Target, the protein with UniProt accession Q9XHZ8: MGDTKVETISRLAQWRIENFGPCSFKKSDPFKVGIWNWHLSIERNRYLSVRLFPELSRVSKEQPPVAKFVLRVSNVGPNRRFYISPVYEKLLRTTDDCVWHVDSSFHGRFTIDVEFLDLKICPVNGGEASPVWPTDATMQSISTQTTLKCLSRMLEESILTDVIIHTADGTLSAHKAILSASSTVFKSMFHHDLMEKESSTIHIDDMSRESCMALLSYLYGNITQEEFWKHRLALLGAANKYDITDLKAACEESLMEDINSSNVLERLQEAWLYQLEKLKKGCLMYLFDFGKIYDVREEISSFFRQADRELMLEMFQEVLSVWKPV

Starting binder, a 119-residue nanobody: EVQLLESGGGEVQPGGSLRLSCAASGFTFSSYAISWYRQAPGKQREWVSTITSGGSTNYAESVKGRFTISRDNAKNTLYLQMSSLRAEDTAVYYCAAVGFTGSTEFDYWGQGTLVTVKP

The predicted pose of the binder on its target:
Amino acid sequence: MGDTKVETISRLAQWRIENFGPCSFKKSDPFKVGIWNWHLSIERNRYLSVRLFPELSRVSKEQPPVAKFVLRVSNVGPNRRFYISPVYEKLLRTTDDCVWHVDSSFHGRFTIDVEFLDLKICPVNGGEASPVWPTDATMQSISTQTTLKCLSRMLEESILTDVIIHTADGTLSAHKAILSASSTVFKSMFHHDLMEKESSTIHIDDMSRESCMALLSYLYGNITQEEFWKHRLALLGAANKYDITDLKAACEESLMEDINSSNVLERLQEAWLYQLEKLKKGCLMYLFDFGKIYDVREEISSFFRQADRELMLEMFQEVLSVWKPV
Amino acid sequence: EVQLLESGGGEVQPGGSLRLSCAASGFTFSSYAISWYRQAPGKQREWVSTITSGGSTNYAESVKGRFTISRDNAKNTLYLQMSSLRAEDTAVYYCAAVGFTGSTEFDYWGQGTLVTVKP
């Protein structure tokens, strides 16, 4: 059975479970993080119970771990479900010290992740716990956090801004250097202007002020997940227009996560427009899974009237590949 | 050797049209955003238009709706279709290839082609 091995990279451990259906219990092979060997185990009942514990040994008895960590469970497949535990901070001596109940039933193939946020050695005789990883932040980490705070202040307080952006419903102030460093389009626009101290004006008439602020928040390194989620479609359009490839890819991945019957046709059009192969594939797989295309039957005629002929051909070819004889 | 060679310039009446071309060689044309710039006599060089490697287009406000940028990656050629030309469009037009290679300047520039719109 090749599905008991846990792969580790730095502070992340991942257990890929290939077949959890004919049994109600599995335990992983040991994996090393810090000075301990660890196990993950799963138990199926009304819900999935996930346990994290150190392998019983002289080391774990004399120097038990105090761990701060997060557990995650996700299935594999087109209808991906993803569950995250609270952040735990626990002294882990026995199998019962960490039990996480996932309010869902998982079968077959799924993945369990452990992310160790902090890990300490706790001596049994009452001494002070010592960190497994250096708690001294590297100078690089301090420098990075300081820089992000500076960039956030530059945007929020408009410190020495040199460009005014006119959006569809308002204006924003920004820095040519930041825009130019993040986009070949802005670099081209401002090449001559960067050699002068005069303020410039640009027009981004296809974005609202709020969505353009989300774009700026991304470029200055302070966009929140909530802000990103709210403006994903506008950010996708801007990332394509201004050649911001990492943002374009992030938007595509995010839009794949919540494909449903109310948005699938719109997203298929967007994927065609922006040449997003992963999103296009995801939308097509959704539509041809267990009659889901029936759920959009009212909208499909309008969609076909607007769709590019090549997209319609590709959809038809996908139908033929799904329905071929066994 | 990298080369960008502009052509298609000439004299035209107000309201007329011209199509500029920029032939590229010596680099992977399809990987670069390519731009048109122009410089009128006695004035600073100004950005006109950019087309990204993915085909997205952007225009200066002064030419939006009148100029169309395009590229043919099979021929390594950049185009600028200019219509409704005005006297203020008189300038030497340059093409330039732009990338993120650690430089603060554009990587490659052409020699320019003159467009004159007679008053």

The site is largely helical and centres on target residues Ala181 to His191 and Asn240 to Asp243. The binder's CDR3 lies against the first stretch and its CDR2 against the second, while its Ser35, Tyr37 and Trp47 gather around target Ser188. Numbering is sequential along each chain, with no antibody scheme, so residues numbered above 119 belong to the target. All structures and outcomes are computed rather than measured, with each effect drawn from a comparison of predicted interfaces.

A variant built from the starting binder, changing glycine 54 to threonine in CDR2 and valine 98 to isoleucine in CDR3, is predicted to be by far the weaker binder. Originally, Gly54 has no stable contact and Val98 rests against target Lys187. The variant cannot be placed reliably, so contacts do not explain the loss. The starting binder remains the running best.

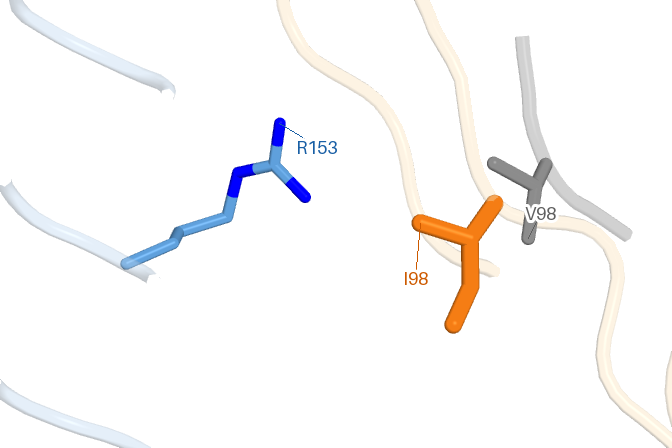
Valine 98 to isoleucine, with the old binder laid onto the new pose, showing the old side chain in gray, the new in orange and target Arg153 in blue. Throughout, dashed lines are the polar contacts of just the one model drawn; the discussion ignores those that don't recur across predictions.

With serine 35 to asparagine in CDR1, plus glycine 99 to isoleucine and phenylalanine 100 to asparagine in CDR3, the binder is predicted to bind far less tightly. Ser35 normally hydrogen-bonds to target Ser188, the Gly99 backbone bonds to Lys187, and Phe100 covers Ala181, Ser183, Thr184 and Lys187. No dependable pose emerges. Losing the ring or crowding the small positions could be responsible, and the changes are dropped.

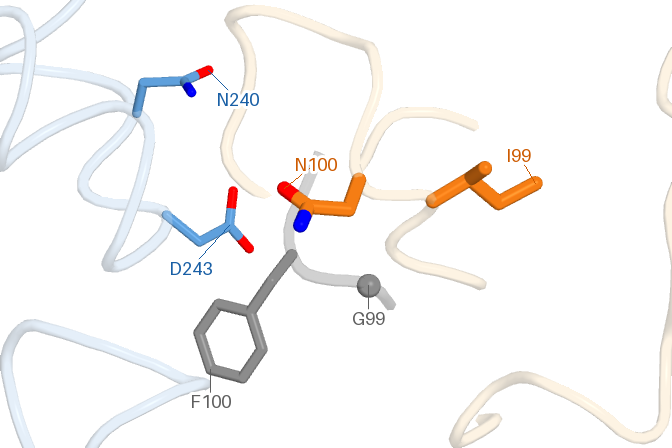
Phenylalanine 100 to asparagine and glycine 99 to isoleucine, with the old binder laid onto the new pose and target Asn240 and Asp243 drawn.

For the variant with serine 53 to arginine in CDR2 and phenylalanine 100 to tryptophan, affinity is estimated to be higher than that of the running best. Where Ser53 has no regular partner, Arg53 forms a salt bridge with target Asp243 and a hydrogen bond to Thr245. The larger ring of Trp100 keeps the phenylalanine's contacts and extends to target Ser182. Charge pairing and broader packing may both contribute, and both changes are carried forward.

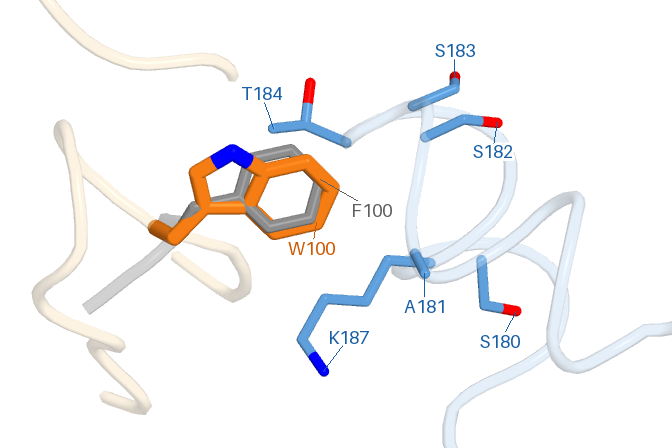
Phenylalanine 100 to tryptophan, with target Ser180 to Thr184 and Lys187.

Were the binder to change valine 98 to phenylalanine and tryptophan 100 back to phenylalanine, the expected result would be a loss of binding. Val98 sits against target Lys187 and His191, whereas Phe98 only grazes Thr184, Lys187 and Ser188. Phe100 retains just Thr184, less than it covers in the starting binder, which suggests that a ring at 98 displaces the loop. Neither change is kept.

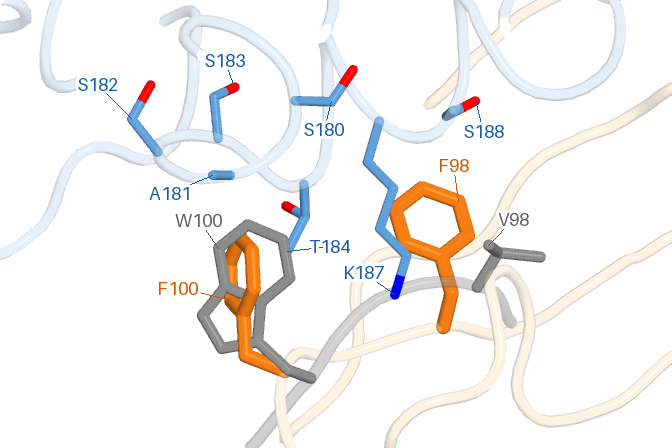
Tryptophan 100 to phenylalanine and valine 98 to phenylalanine, with target Ser180 to Thr184, Lys187 and Ser188.

Incorporating glycine 54 to threonine with the framework change glutamate 61 to alanine is predicted to reduce affinity. Gly54 now brushes target Gln275, and Thr54 adds only glancing contact with Asn240 and Lys248. Ala61 gives up the glutamate's packing against target His203. Elsewhere, binder Trp109 leaves His192 and Gln44 gains a hydrogen bond to Glu196. The lost packing may outweigh the gains, and the running best stands.

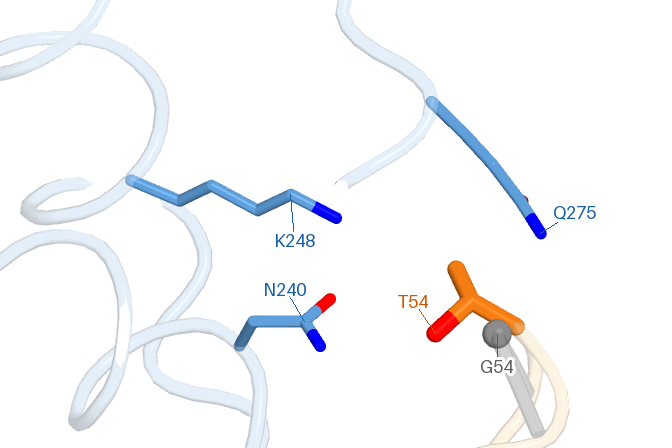
Glycine 54 to threonine, with target Asn240, Lys248 and Gln275.

A variant combining glycine 54 to threonine, framework lysine 64 to glutamine and valine 98 to isoleucine is modelled as a slightly stronger binder than the running best. Here Thr54 hydrogen-bonds to target Asn240, Ile98 preserves the packing against Lys187 and His191, and Gln64 loses the lysine's marginal contact with Asp205. All three are kept. The changes at 54 and 98 fare very badly in the starting binder, so their effect seems to depend on the surrounding sequence, which now includes Arg53, Gln64 and Trp100.

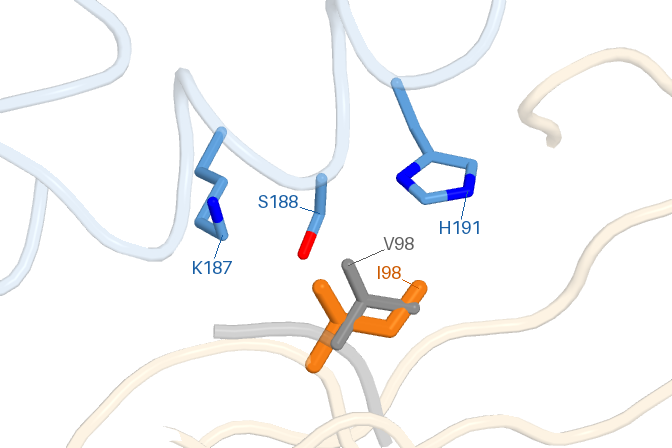
Valine 98 to isoleucine, with target Lys187, Ser188 and His191.

With threonine 101 to serine and phenylalanine 106 to tyrosine, both in CDR3, the binder is predicted to bind about as tightly as before. Neither position engages the target in the running best or the variant, which may explain the tolerance. Binder Gln44 gains a hydrogen bond to target Lys197, while Tyr37 and Arg45 lose contact with His192. The changes are not adopted.

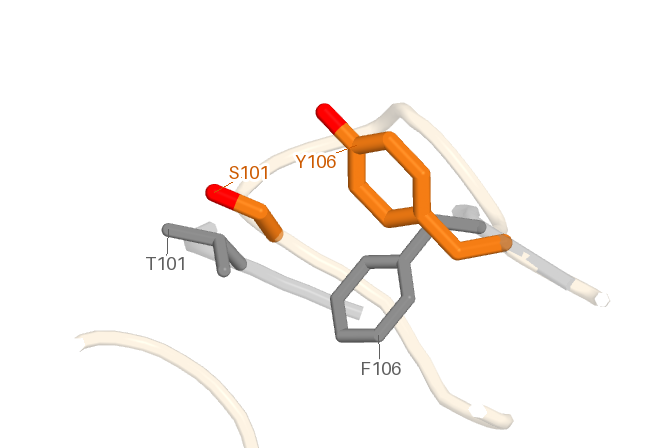
Threonine 101 to serine and phenylalanine 106 to tyrosine, with no target residue near enough to draw.

The affinity of the variant with alanine 33 to valine in CDR1 and serine 103 to glycine in CDR3 is estimated to exceed that of the running best. Ala33 scarcely reaches target Thr184, but the branched Val33 packs against both Thr184 and Asp243, plausibly filling a gap. Binder Thr50 and Asn58 gain contact with Val185 and Met189, respectively, though Arg53 loses its bond to Thr245. Position 103 has no lasting contact in either form, but glycine might help the loop settle. Both changes are retained.

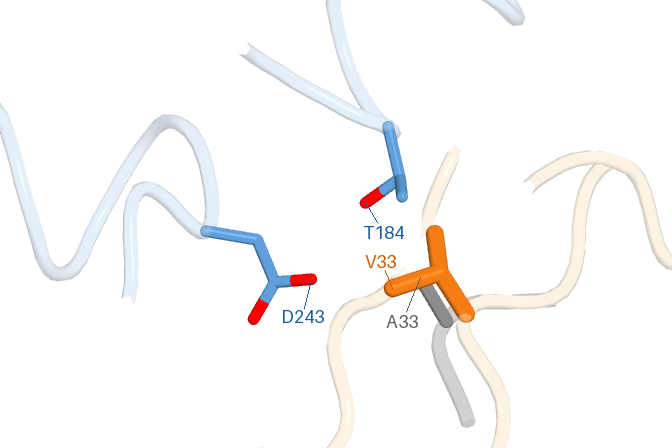
Alanine 33 to valine, with target Thr184 and Asp243.

Were the binder to take on threonine 104 to tyrosine in CDR3, the predicted result would be essentially no change in binding. Neither side chain holds on to the target. Binder Glu105 gains contact with target Lys187, while Trp100 loses Ser182, Ser183 and Thr184, and the contacts leave unclear why this costs so little. Thr104 stays.

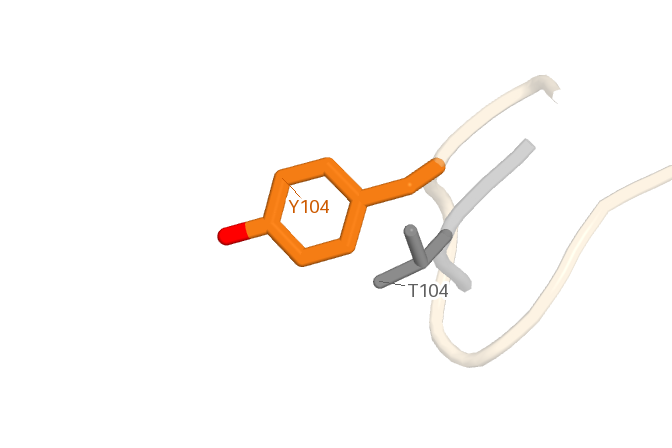
Threonine 104 to tyrosine, with no target residue within drawing range.

Incorporating glutamate 61 to alanine alone is not expected to alter affinity appreciably. Glu61 now only skims target His203, so shortening it probably sacrifices little. Binder Gln44 gains packing against target His192 and a hydrogen bond to its backbone, without evident benefit. The running best is unchanged.

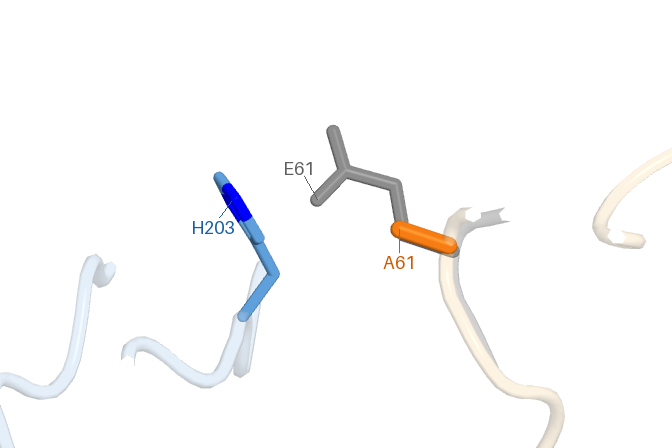
Glutamate 61 to alanine, with target His203.

The variant with valine 33 to asparagine and, in CDR2, asparagine 58 to methionine loses predicted affinity. Asn33 replaces packing against target Thr184 and Asp243 with hydrogen bonds, which may not repay the cost of shedding water. Met58 still touches Val185 and Lys241 and trades Met189 for Tyr242, but cannot reproduce the hydrogen bond to the Lys241 backbone. Binder Ser35 also loses its bond to Ser188. Either change could be responsible, and both are discarded.

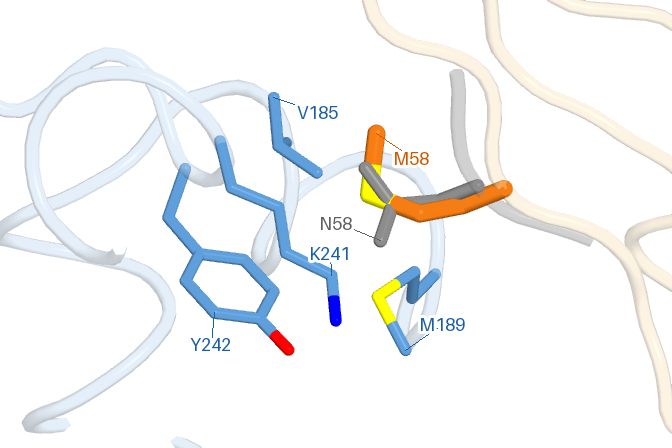
Asparagine 58 to methionine, with target Val185, Met189, Lys241 and Tyr242.

With phenylalanine 106 to tyrosine alone, the binder is computed to bind about as tightly as the running best. Neither ring has a persistent target contact, so the added hydroxyl apparently finds no partner there. Binder Thr50 loses its packing against Val185 and Glu105 a salt bridge with Lys187, at no clear cost. The change is set aside.

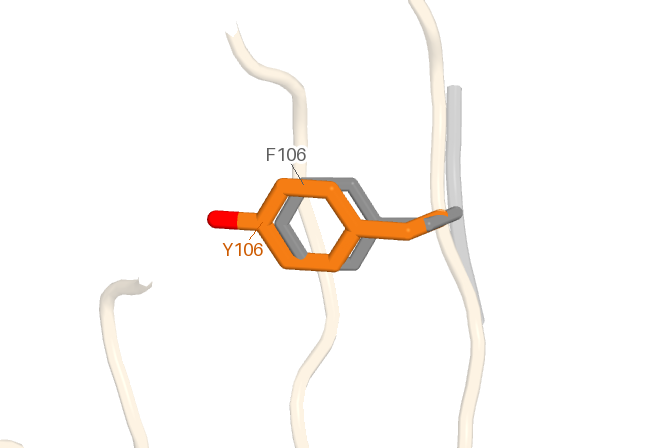
Phenylalanine 106 to tyrosine, with no target residue close enough to show.

When glutamate 61 to alanine and phenylalanine 106 to tyrosine are combined, affinity is estimated to be higher than that of the running best. Ala61 drops the faint contact with target His203, and position 106 stays off the target. Binder Asn58 loses contact with Met189, and Glu105 its salt bridge with Lys187. These contacts do not explain why two individually neutral changes help together. Both are carried forward.

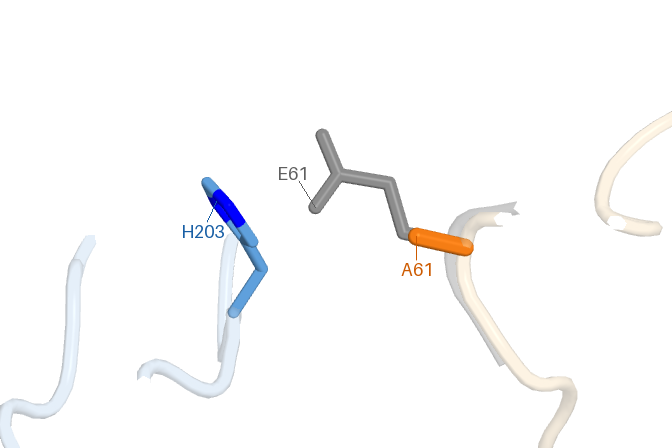
Glutamate 61 to alanine, shown with target His203.

Built from the running best, the asparagine 58 to isoleucine variant is predicted to be neither clearly stronger nor weaker. Asn58 lies against target Val185 and Lys241 and bonds to the Lys241 backbone, whereas Ile58 contacts only Met189. Nonpolar packing may compensate, and the hydrogen bond seems dispensable, so its loss alone is unlikely to explain the earlier Met58 result. Asn58 stays.

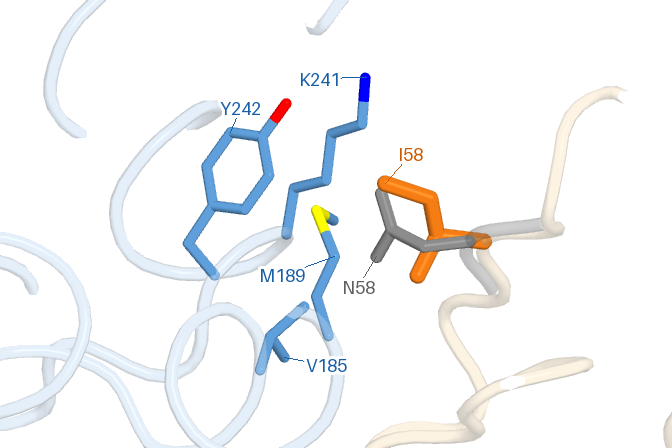
Asparagine 58 to isoleucine, with target Val185, Met189, Lys241 and Tyr242.

With threonine 101 to serine and threonine 104 to tyrosine, the binder is expected to bind roughly as tightly as before. Both CDR3 positions lack stable target contacts before and after, consistent with their earlier tolerance of change. Neither change is kept.

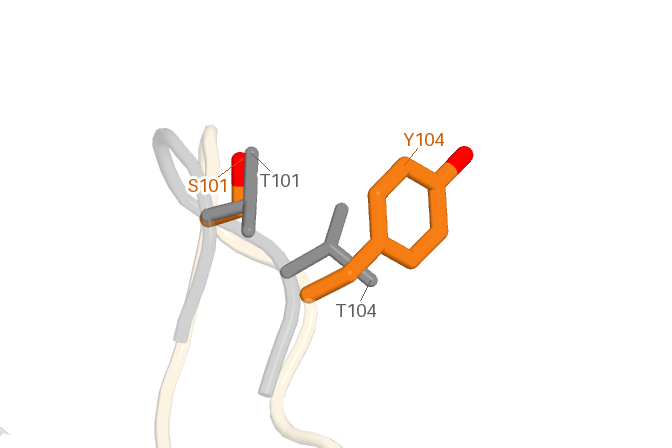
Threonine 101 to serine and threonine 104 to tyrosine, with no target residue near enough to appear.

The best design overall is: EVQLLESGGGEVQPGGSLRLSCAASGFTFSSYVISWYRQAPGKQREWVSTITRTGSTNYAASVQGRFTISRDNAKNTLYLQMSSLRAEDTAVYYCAAIGWTGGTEYDYWGQGTLVTVKP

It differs from the start by Val33, Arg53, Thr54, Ala61, Gln64, Ile98, Trp100, Gly103 and Tyr106. Its predicted binding is far better, although confidence in the modelled interface is only moderate.

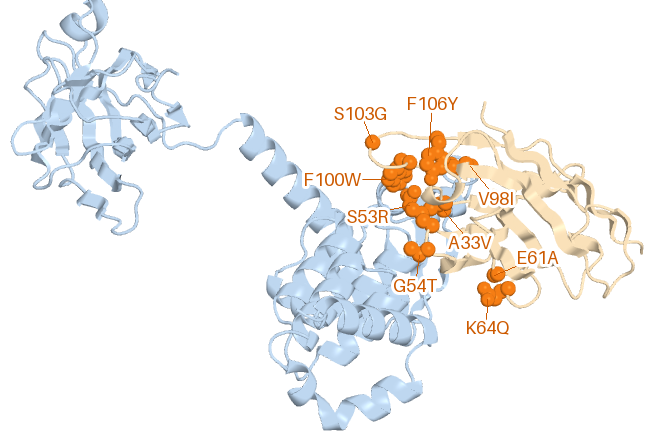
The whole final complex, with the target pale blue, the binder pale orange and the side chains that differ from the start as orange spheres.

Against this target, the predictions favor a large aromatic side chain at binder position 100, covering target Ala181 to Thr184 and Lys187, and a positive charge at 53, facing Asp243. They also favor branched aliphatic residues at 33, against Thr184 and Asp243, and at 98, against Lys187 and His191. These preferences are inferred from changes made in combination. Binder Ser35, Tyr37 and Trp47 supply hydrogen bonds and aromatic packing around target Ser188, and the framework also holds His191 and His192. Position 58 accepts asparagine or isoleucine, Thr54 bonds to Asn240 only in some backgrounds, and the changes tried at 101 and 104 matter little. Ala61 and Tyr106 are favored as a pair, although neither steadily touches the target. The predictions disfavor combinations that put a ring at 98 while shrinking 100, pair a polar residue at 33 with methionine at 58, or remove the ring at 100 while enlarging 35 and 99.